Mutating a helical minibinder against a PIN family toxin

The target was a putative toxin-antitoxin system toxin component of the PIN family from Tenggerimyces flavus, possibly a single domain of it: MPSPRRVIIDPNVWISALINPRGVPAQVVQLVMAGDIVPLVTAELLNELGGVLQRPKFRRWIKLEDAVAFVDALRLHSETVETAPPTQTTRDPKDVYLVAMSEASGAQIITGDADLLDAELQPPAVTPQQFLATWNG

The starting design was a 77-residue minibinder: VLFRALGSARAERRERAFERFVEAYRESPEAADDLVPDLIEERDDPDISPEMRRRLSRAVAIYLYEDDDELFERLMA

Predicted structure:
């Protein structure tokens, strides 16, 4: 009956996995698809991810209908979290909603964003590689 | 000596990947498209210095989220 580990995956990591499907971010996504971890989401996170993937420059990486299907599938396999304004700080205001999700849930943020990694959050943000190192070991 | 030579080669490769990305992105964001997978791979390299990881992480974020040449030039300054 142990529940899968709940994580917060920065939209940058989702997008990096699509751009480099053989890379480390893609391995984190594979854990999600296998049901080994559960990504937490909010409407804001899903809107940001969907908005970025709909930009014309991403057509070389993913067809529009596949981007829509991806976000829909993510919504189905994710857990929605209710947030309040966070008490912890981050340098980039665009990242505040991720901090809020972490505070509301206790889940760790998986990100390549230096501002989040340097923010000394509790729990600390980690790179996809750092996450996988603890997962495997 | 061999370990130092290998470490220098990896650091130079990361710096070259960054410089190629910057040069291409200045021309247009689209010119950088084919360089981005390598840039992501270098960012995620376990041997990367924290300083270089910050530089590559910001470069990737600018490519993904910004089309503003002014912000890009501030990154390079």
């Amino acid at each position: 009956m142990p529940s899968p580990r709940r994580v917060i995956i920065d939209p940058n990591v989702w997008i990096s996995a699509l751009i480099n499907p053989r890379g480390v971010p893609a391995q984190v996504v594979q854990l999600v698809m296998a049901g080994d971890i559960v990504p937490l989401v909010t409407a804001e996170l899903l809107n940001e991810l969907g908005g970025v993937l709909q930009r014309p420059k991403f057509r070389r990486w993913i067809k529009l209908e596949d981007a829509v299907a991806f976000v829909d599938a993510l919504r189905l396999h994710s857990e929605t979290v209710e947030t309040a304004p966070p008490t912890q700080t981050t340098r980039d205001p665009k990242d505040v909603y991720l901090v809020a999700m972490s505070e509301a849930s206790g889940a760790q943020i998986i990100t390549g964003d230096a501002d989040l990694l340097d923010a000394e959050l509790q729990p600390p943000a980690v790179t996809p590689q750092q996450f996988l190192a603890t997962w495997n070991g | 000596v061999l370990f130092r030579a290998l470490g220098s080669a990896r650091a130079e490769r990361r710096e070259r990947a960054f410089e190629r990305f910057v040069e291409a992105y200045r021309e247009s964001p689209e010119a950088a498209d084919d360089l981005v997978p390598d840039l992501i791979e270098e960012r995620d390299d376990p041997d990367i210095s924290p300083e270089m990881r910050r530089r590559l992480s910001r470069a990737v974020a600018i490519y993904l989220y910004e089309d503003d040449d002014e912000l890009f030039e501030r990154l390079m300054a």

The site on the target combined a hydrophobic patch (Ile15, Ile19, Phe58, Trp61) with polar residues (Asn12, Ser16, Asn20) and a basic flank (Arg55, Lys57, Arg60, Lys94). The binder met it with its second and third helices and adjoining loops. All structures and effects were computed, and none was measured by experiment. Each variant was built from, and compared with, the best design so far, called the incumbent.

The first variant combined Pro37Asp and Val60Met. Pro37, in helix 2, lay against target Ile19 and Trp61, while Val60, in helix 3, grazed target Asn12. The pair was predicted to be severely damaging, and no reliable complex emerged. A carboxylate would suit that hydrophobic surface poorly, but the longer methionine could also have been responsible.

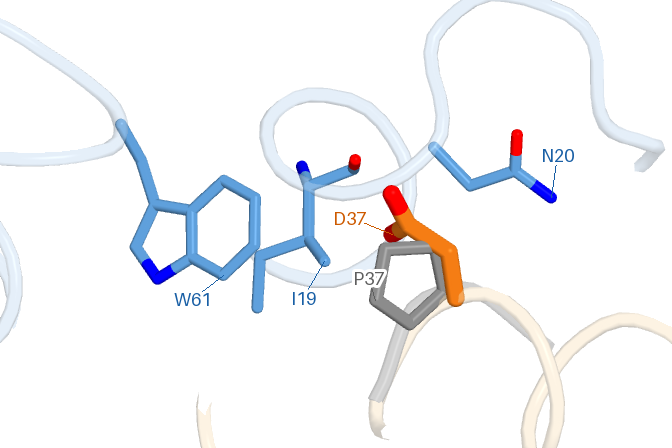
Pro37Asp laid onto the earlier pose near target Ile19, Asn20 and Trp61, with the old side chain gray, the new one orange and target residues blue. In every panel, a dashed line is a polar contact in that particular model; the text follows the consensus of the predictions, so the two can differ.

Glu66Pro replaced a loop residue that formed a salt bridge with target Lys94. It was predicted to be tolerated. The proline only brushed target Arg55, and binder Tyr65 lost its backbone hydrogen bond to that arginine, so neither this bond nor the bridge seemed essential.

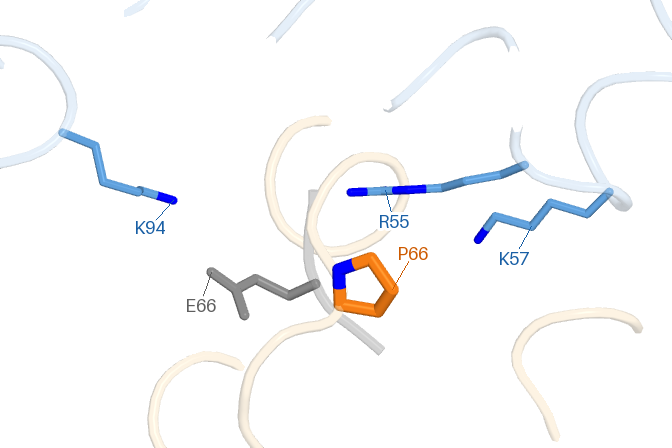
Glu66Pro with target Arg55, Lys57 and Lys94.

Ala61Gly removed a helix 3 methyl group at the edge of target Asn12. Predicted binding hardly changed. Glycine remained just as marginal a contact. Packing on target Trp61 passed from binder Pro37 to Tyr63, and binder Arg58 lost its salt bridge to target Asp115.

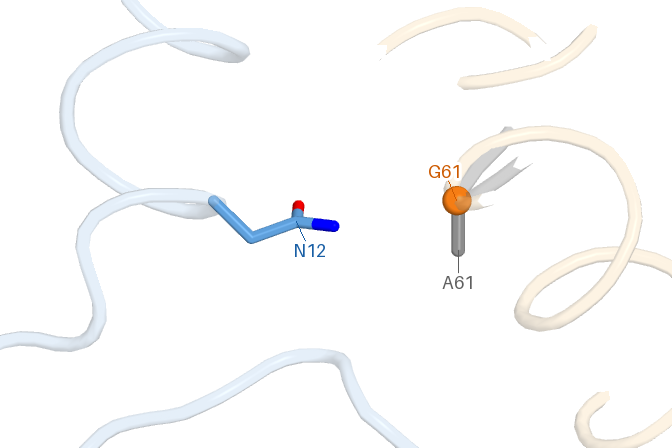
Ala61Gly beside target Asn12.

Tyr63Arg altered a helix 3 residue whose backbone hydrogen-bonded to target Lys57. The variant was about as good a predicted binder as the incumbent. Arginine kept that bond, which needs no particular side chain, but brought like charges together. New contacts from binder Asp33 and Val36 to target Trp61 may have offset losses at target Asn12, Ile19 and Gly112.

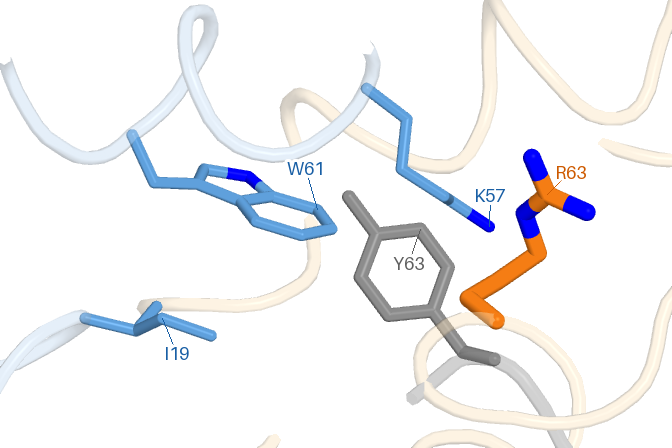
Tyr63Arg with target Ile19, Lys57 and Trp61.

Ser57Asn lengthened a helix 3 side chain that hydrogen-bonded to the backbone of target Gly112. This variant was more likely to bind, by the model, and became the incumbent. Asparagine preserved the bond and also packed against the glycine, whose exposed backbone probably left room for the larger amide. Binder Pro37 gained a backbone hydrogen bond to target Asn20, while the bridge from binder Arg58 to target Asp115 disappeared.

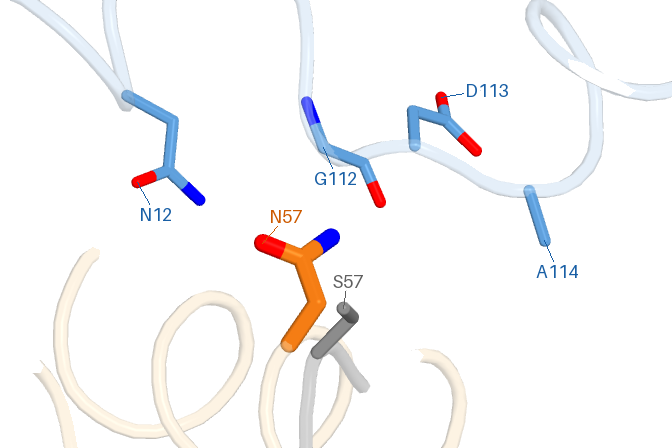
Ser57Asn with target Asn12, Gly112, Asp113 and Ala114.

Leu64Phe enlarged a helix 3 residue that rested on target Asn12, Ile15 and Phe58 and bonded through its backbone to target Arg55. The prediction was neutral. The ring kept these contacts and reached target Ile19, and the following binder loop gained polar contacts with target Arg55 and Lys57, but binder Pro37 lost its bond to target Asn20. The patch apparently accepted extra bulk without rewarding it.

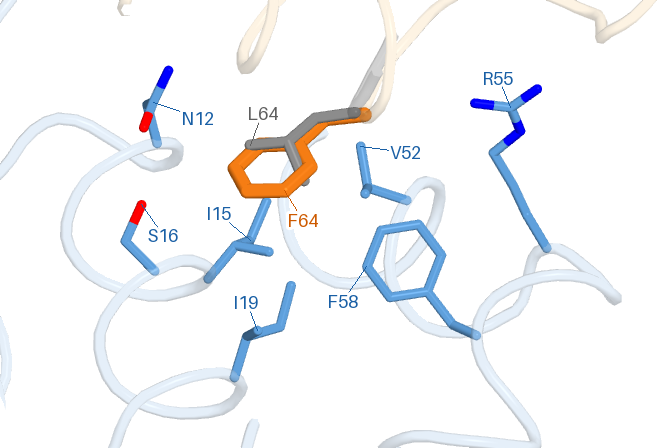
Leu64Phe among target Asn12, Ile15, Ile19 and Phe58.

Glu66Lys reversed the charge of a loop residue that, in this incumbent, had no persistent target contact. The result was a far poorer predicted binder, with no dependable pose. Since proline had been tolerated here earlier, repulsion from the target's basic flank was a likelier cause than loss of the acid.

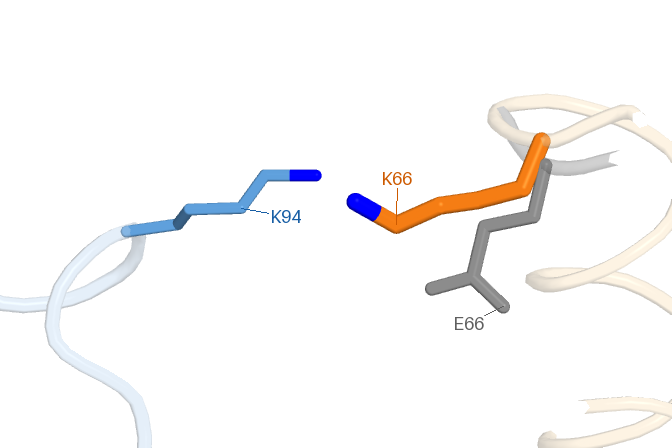
Glu66Lys near target Lys94.

Ile40Arg and Arg43Ser came together in helix 2. Ile40 packed against target Ser16 and Ile19, and Arg43 hydrogen-bonded to target Asn12 and Ser16. By the model, the variant was much less likely to bind, and its placement was uncertain. Either a charge in a packing position or a serine too short to replace those bonds could explain this.

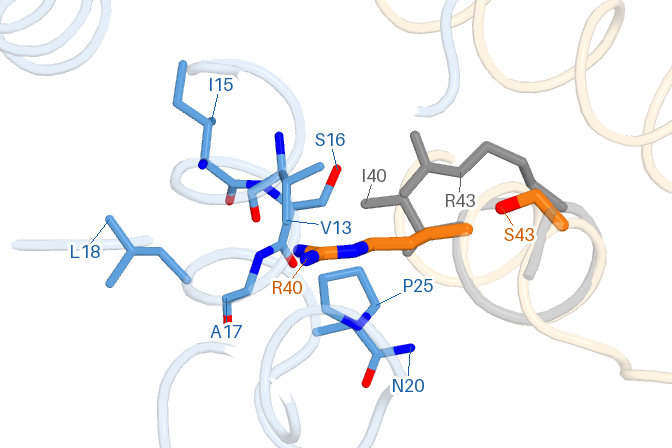
Ile40Arg and Arg43Ser laid onto the earlier pose near target Ile15, Ser16, Asn20 and Pro25.

Arg43Tyr changed the same hydrogen-bonding arginine, and Tyr63His a residue that now packed on target Lys57 as well as bonding to it. Together they were predicted to be highly damaging, leaving no credible complex. Position 63 had already accepted arginine, which cast suspicion on position 43, although histidine was not cleared.

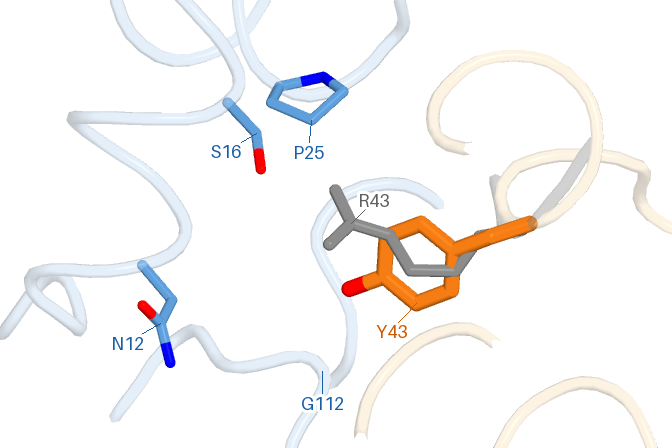
Arg43Tyr with target Asn12, Ser16, Pro25 and Gly112.

Asp34Met removed a helix 2 salt bridge to target Arg60. The model rated binding about equally likely. Methionine made only glancing contact with the arginine, and binder Tyr63 gained a hydrogen bond to target Trp61. The bridge was probably worth little, as is common for exposed ion pairs.

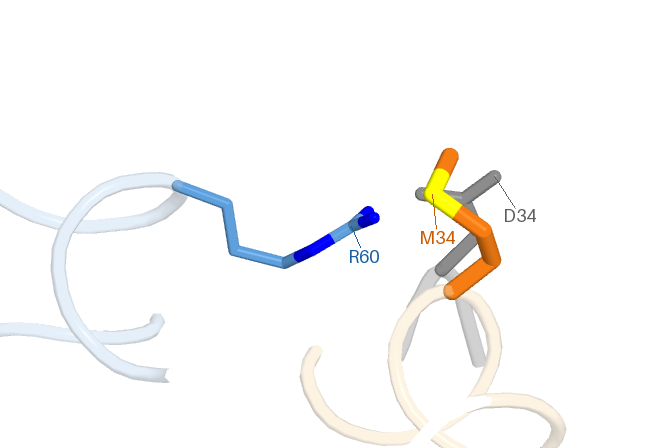
Asp34Met beside target Arg60.

Val36Pro replaced a helix 2 residue that leaned on target Ile19. It produced a much poorer predicted binder that could not be placed reliably. Proline lacks the amide hydrogen that helices use, and a second one directly before binder Pro37 may have distorted this contact segment.

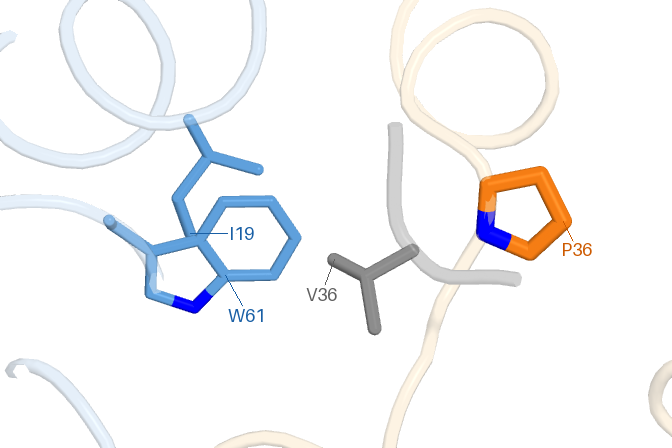
Val36Pro laid onto the earlier pose near target Ile19 and Trp61.

Arg43Val was paired with Val60Thr. Both old residues faced target Asn12 and Ser16, the arginine through hydrogen bonds and the valine only lightly. Severe damage was predicted, and no convincing pose remained. Threonine is close to valine in size, so loss of the arginine's long polar reach seemed the likelier cause, without being isolated.

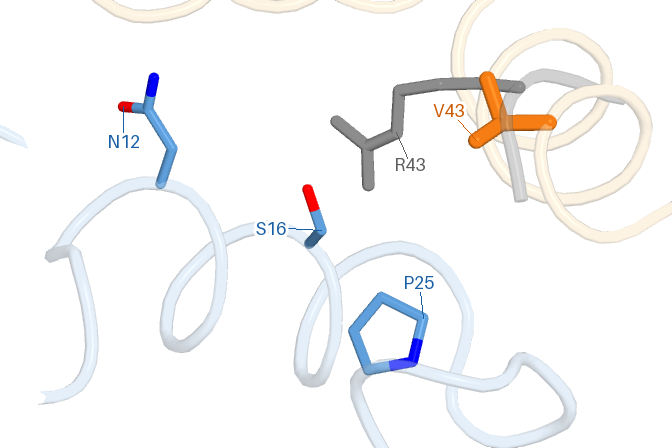
Arg43Val with target Asn12, Ser16 and Pro25.

Pro37Ala and Arg53Leu affected both contact helices. Pro37 packed on target Ile19 and Trp61 and bonded through its backbone to target Asn20, while Arg53 lay on target Thr127. The variant was far less likely to bind, by the model, and its position was unresolved. Alanine may have lacked the ring's fit, though leucine could share the blame.

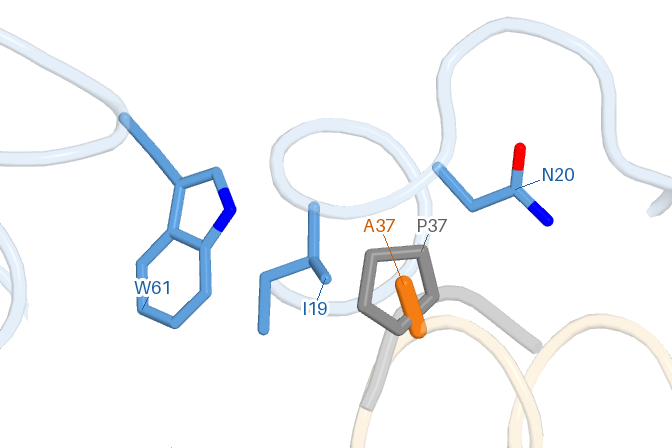
Pro37Ala with target Ile19, Asn20 and Trp61.

Glu41Tyr changed a helix 2 residue that skimmed target Asn20. It was predicted to be damaging. Tyrosine made the same faint contact, so the contacts did not explain the decline.

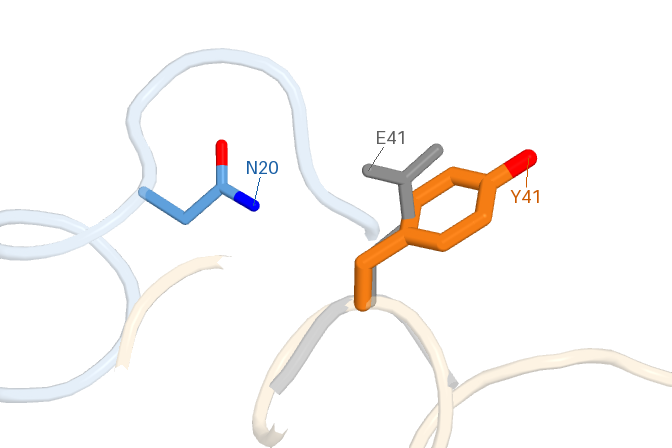
Glu41Tyr beside target Asn20.

Ile40Tyr enlarged the residue lying on target Ser16 and Ile19, while Glu66Ala trimmed a loop residue without a lasting partner. The combination was a far poorer predicted binder with no trustworthy pose. Glu66 had been dispensable earlier, so crowding by tyrosine was the more plausible, though unproven, reason.

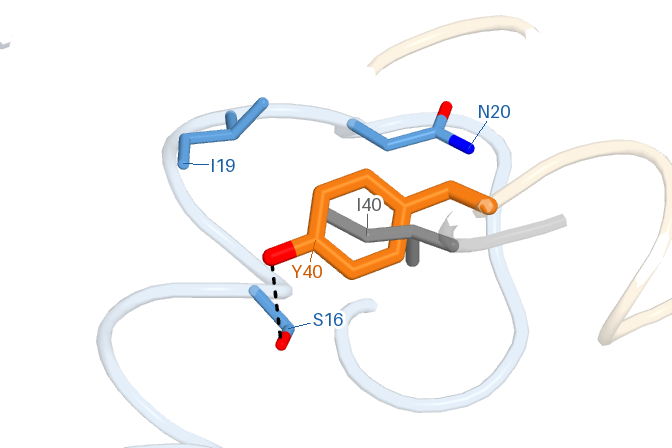
Ile40Tyr with target Ser16, Ile19 and Asn20.

Leu64Ile was combined with Asp67Glu. Leu64 sat on target Asn12, Ile15 and Phe58, and Asp67, in the loop, had no regular partner. The pair was predicted to be strongly advantageous and became the incumbent. Ile64 left target Asn12, packed on target Ile15, Ile19 and Phe58, and kept the backbone bond to target Arg55. Binder Pro37 and Ile40 gained packing on target Asn20, and Ile40 on target Pro25. Phenylalanine had also reached Ile19 without benefit, so closer seating of helix 2 may have mattered more. Glu67 made no persistent contact, but its contribution could not be separated.

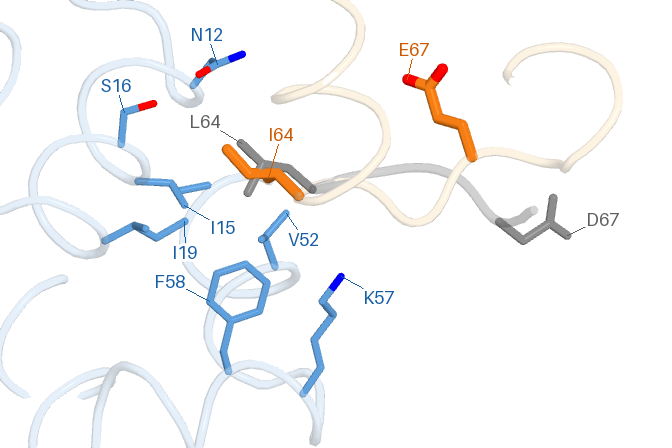
Leu64Ile and Asp67Glu with target Ile15, Ile19, Lys57 and Phe58.

Glu30Ala changed a helix 2 residue with no sustained target contact. The model treated it as tolerated. Alanine likewise stayed clear of the target, and a new salt bridge from binder Glu67 to target Arg55 brought no evident gain.

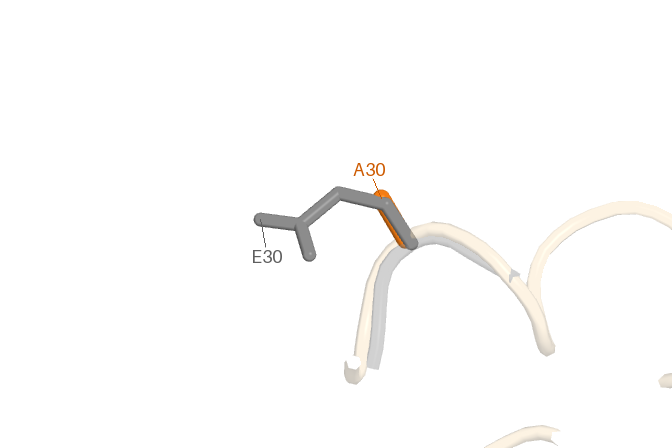
Glu30Ala, with no target residue near enough to draw.

Leu6Ser in helix 1 accompanied Asp38Glu in helix 2, and neither old residue consistently touched the target. The variant was a better predicted binder and became the incumbent. The new residues made no steady contacts either, leaving the gain unexplained at the interface. Glutamate favors helices more than aspartate, so an indirect effect was possible.

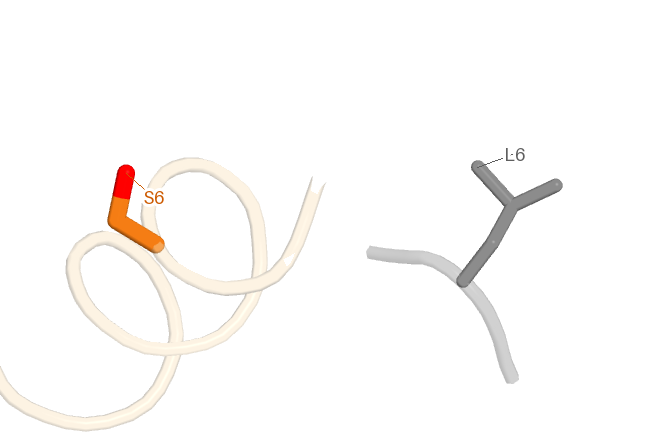
Leu6Ser with the old binder laid onto the new pose and no target residue near enough to draw.

The best design carried Leu6Ser, Asp38Glu, Ser57Asn, Leu64Ile and Asp67Glu, and was a far better predicted binder than the start, with a confidently modelled interface: VLFRASGSARAERRERAFERFVEAYRESPEAADDLVPELIEERDDPDISPEMRRRLNRAVAIYIYEEDDELFERLMA

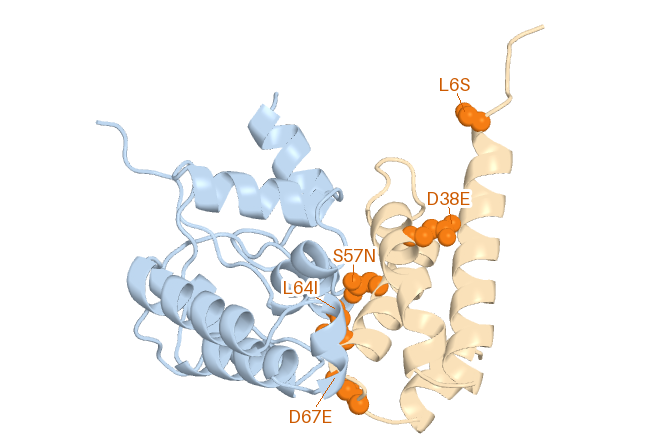
The final complex, with the target pale blue, the binder pale orange and the changed side chains as orange spheres.

The predictions favored compact nonpolar side chains on and around the target's hydrophobic patch, supplied by binder Val36, Pro37, Ile40 and Ile64. They also favored Asn57 against the backbone of target Gly112, and Arg43 reaching target Asn12 and Ser16. Support for Pro37, Ile40, Arg43 and Ile64 came from paired mutations and was therefore indirect. Binder Tyr65, on target Glu48 and Val52, and Arg54, paired with target Asp118, persisted but were never varied.

Binder positions 30, 34, 61 and 63 each tolerated a substitution. An acidic loop suited the target's basic flank, with binder Glu66 and Glu67 finally bridging to target Lys57 and Lys94 respectively, although individual bridges seemed to count for little. The predictions argued against positive charge at binder position 66, proline at 36 and tyrosine at 41, and more tentatively against bulk or charge at 40 and any replacement of Pro37 or Arg43.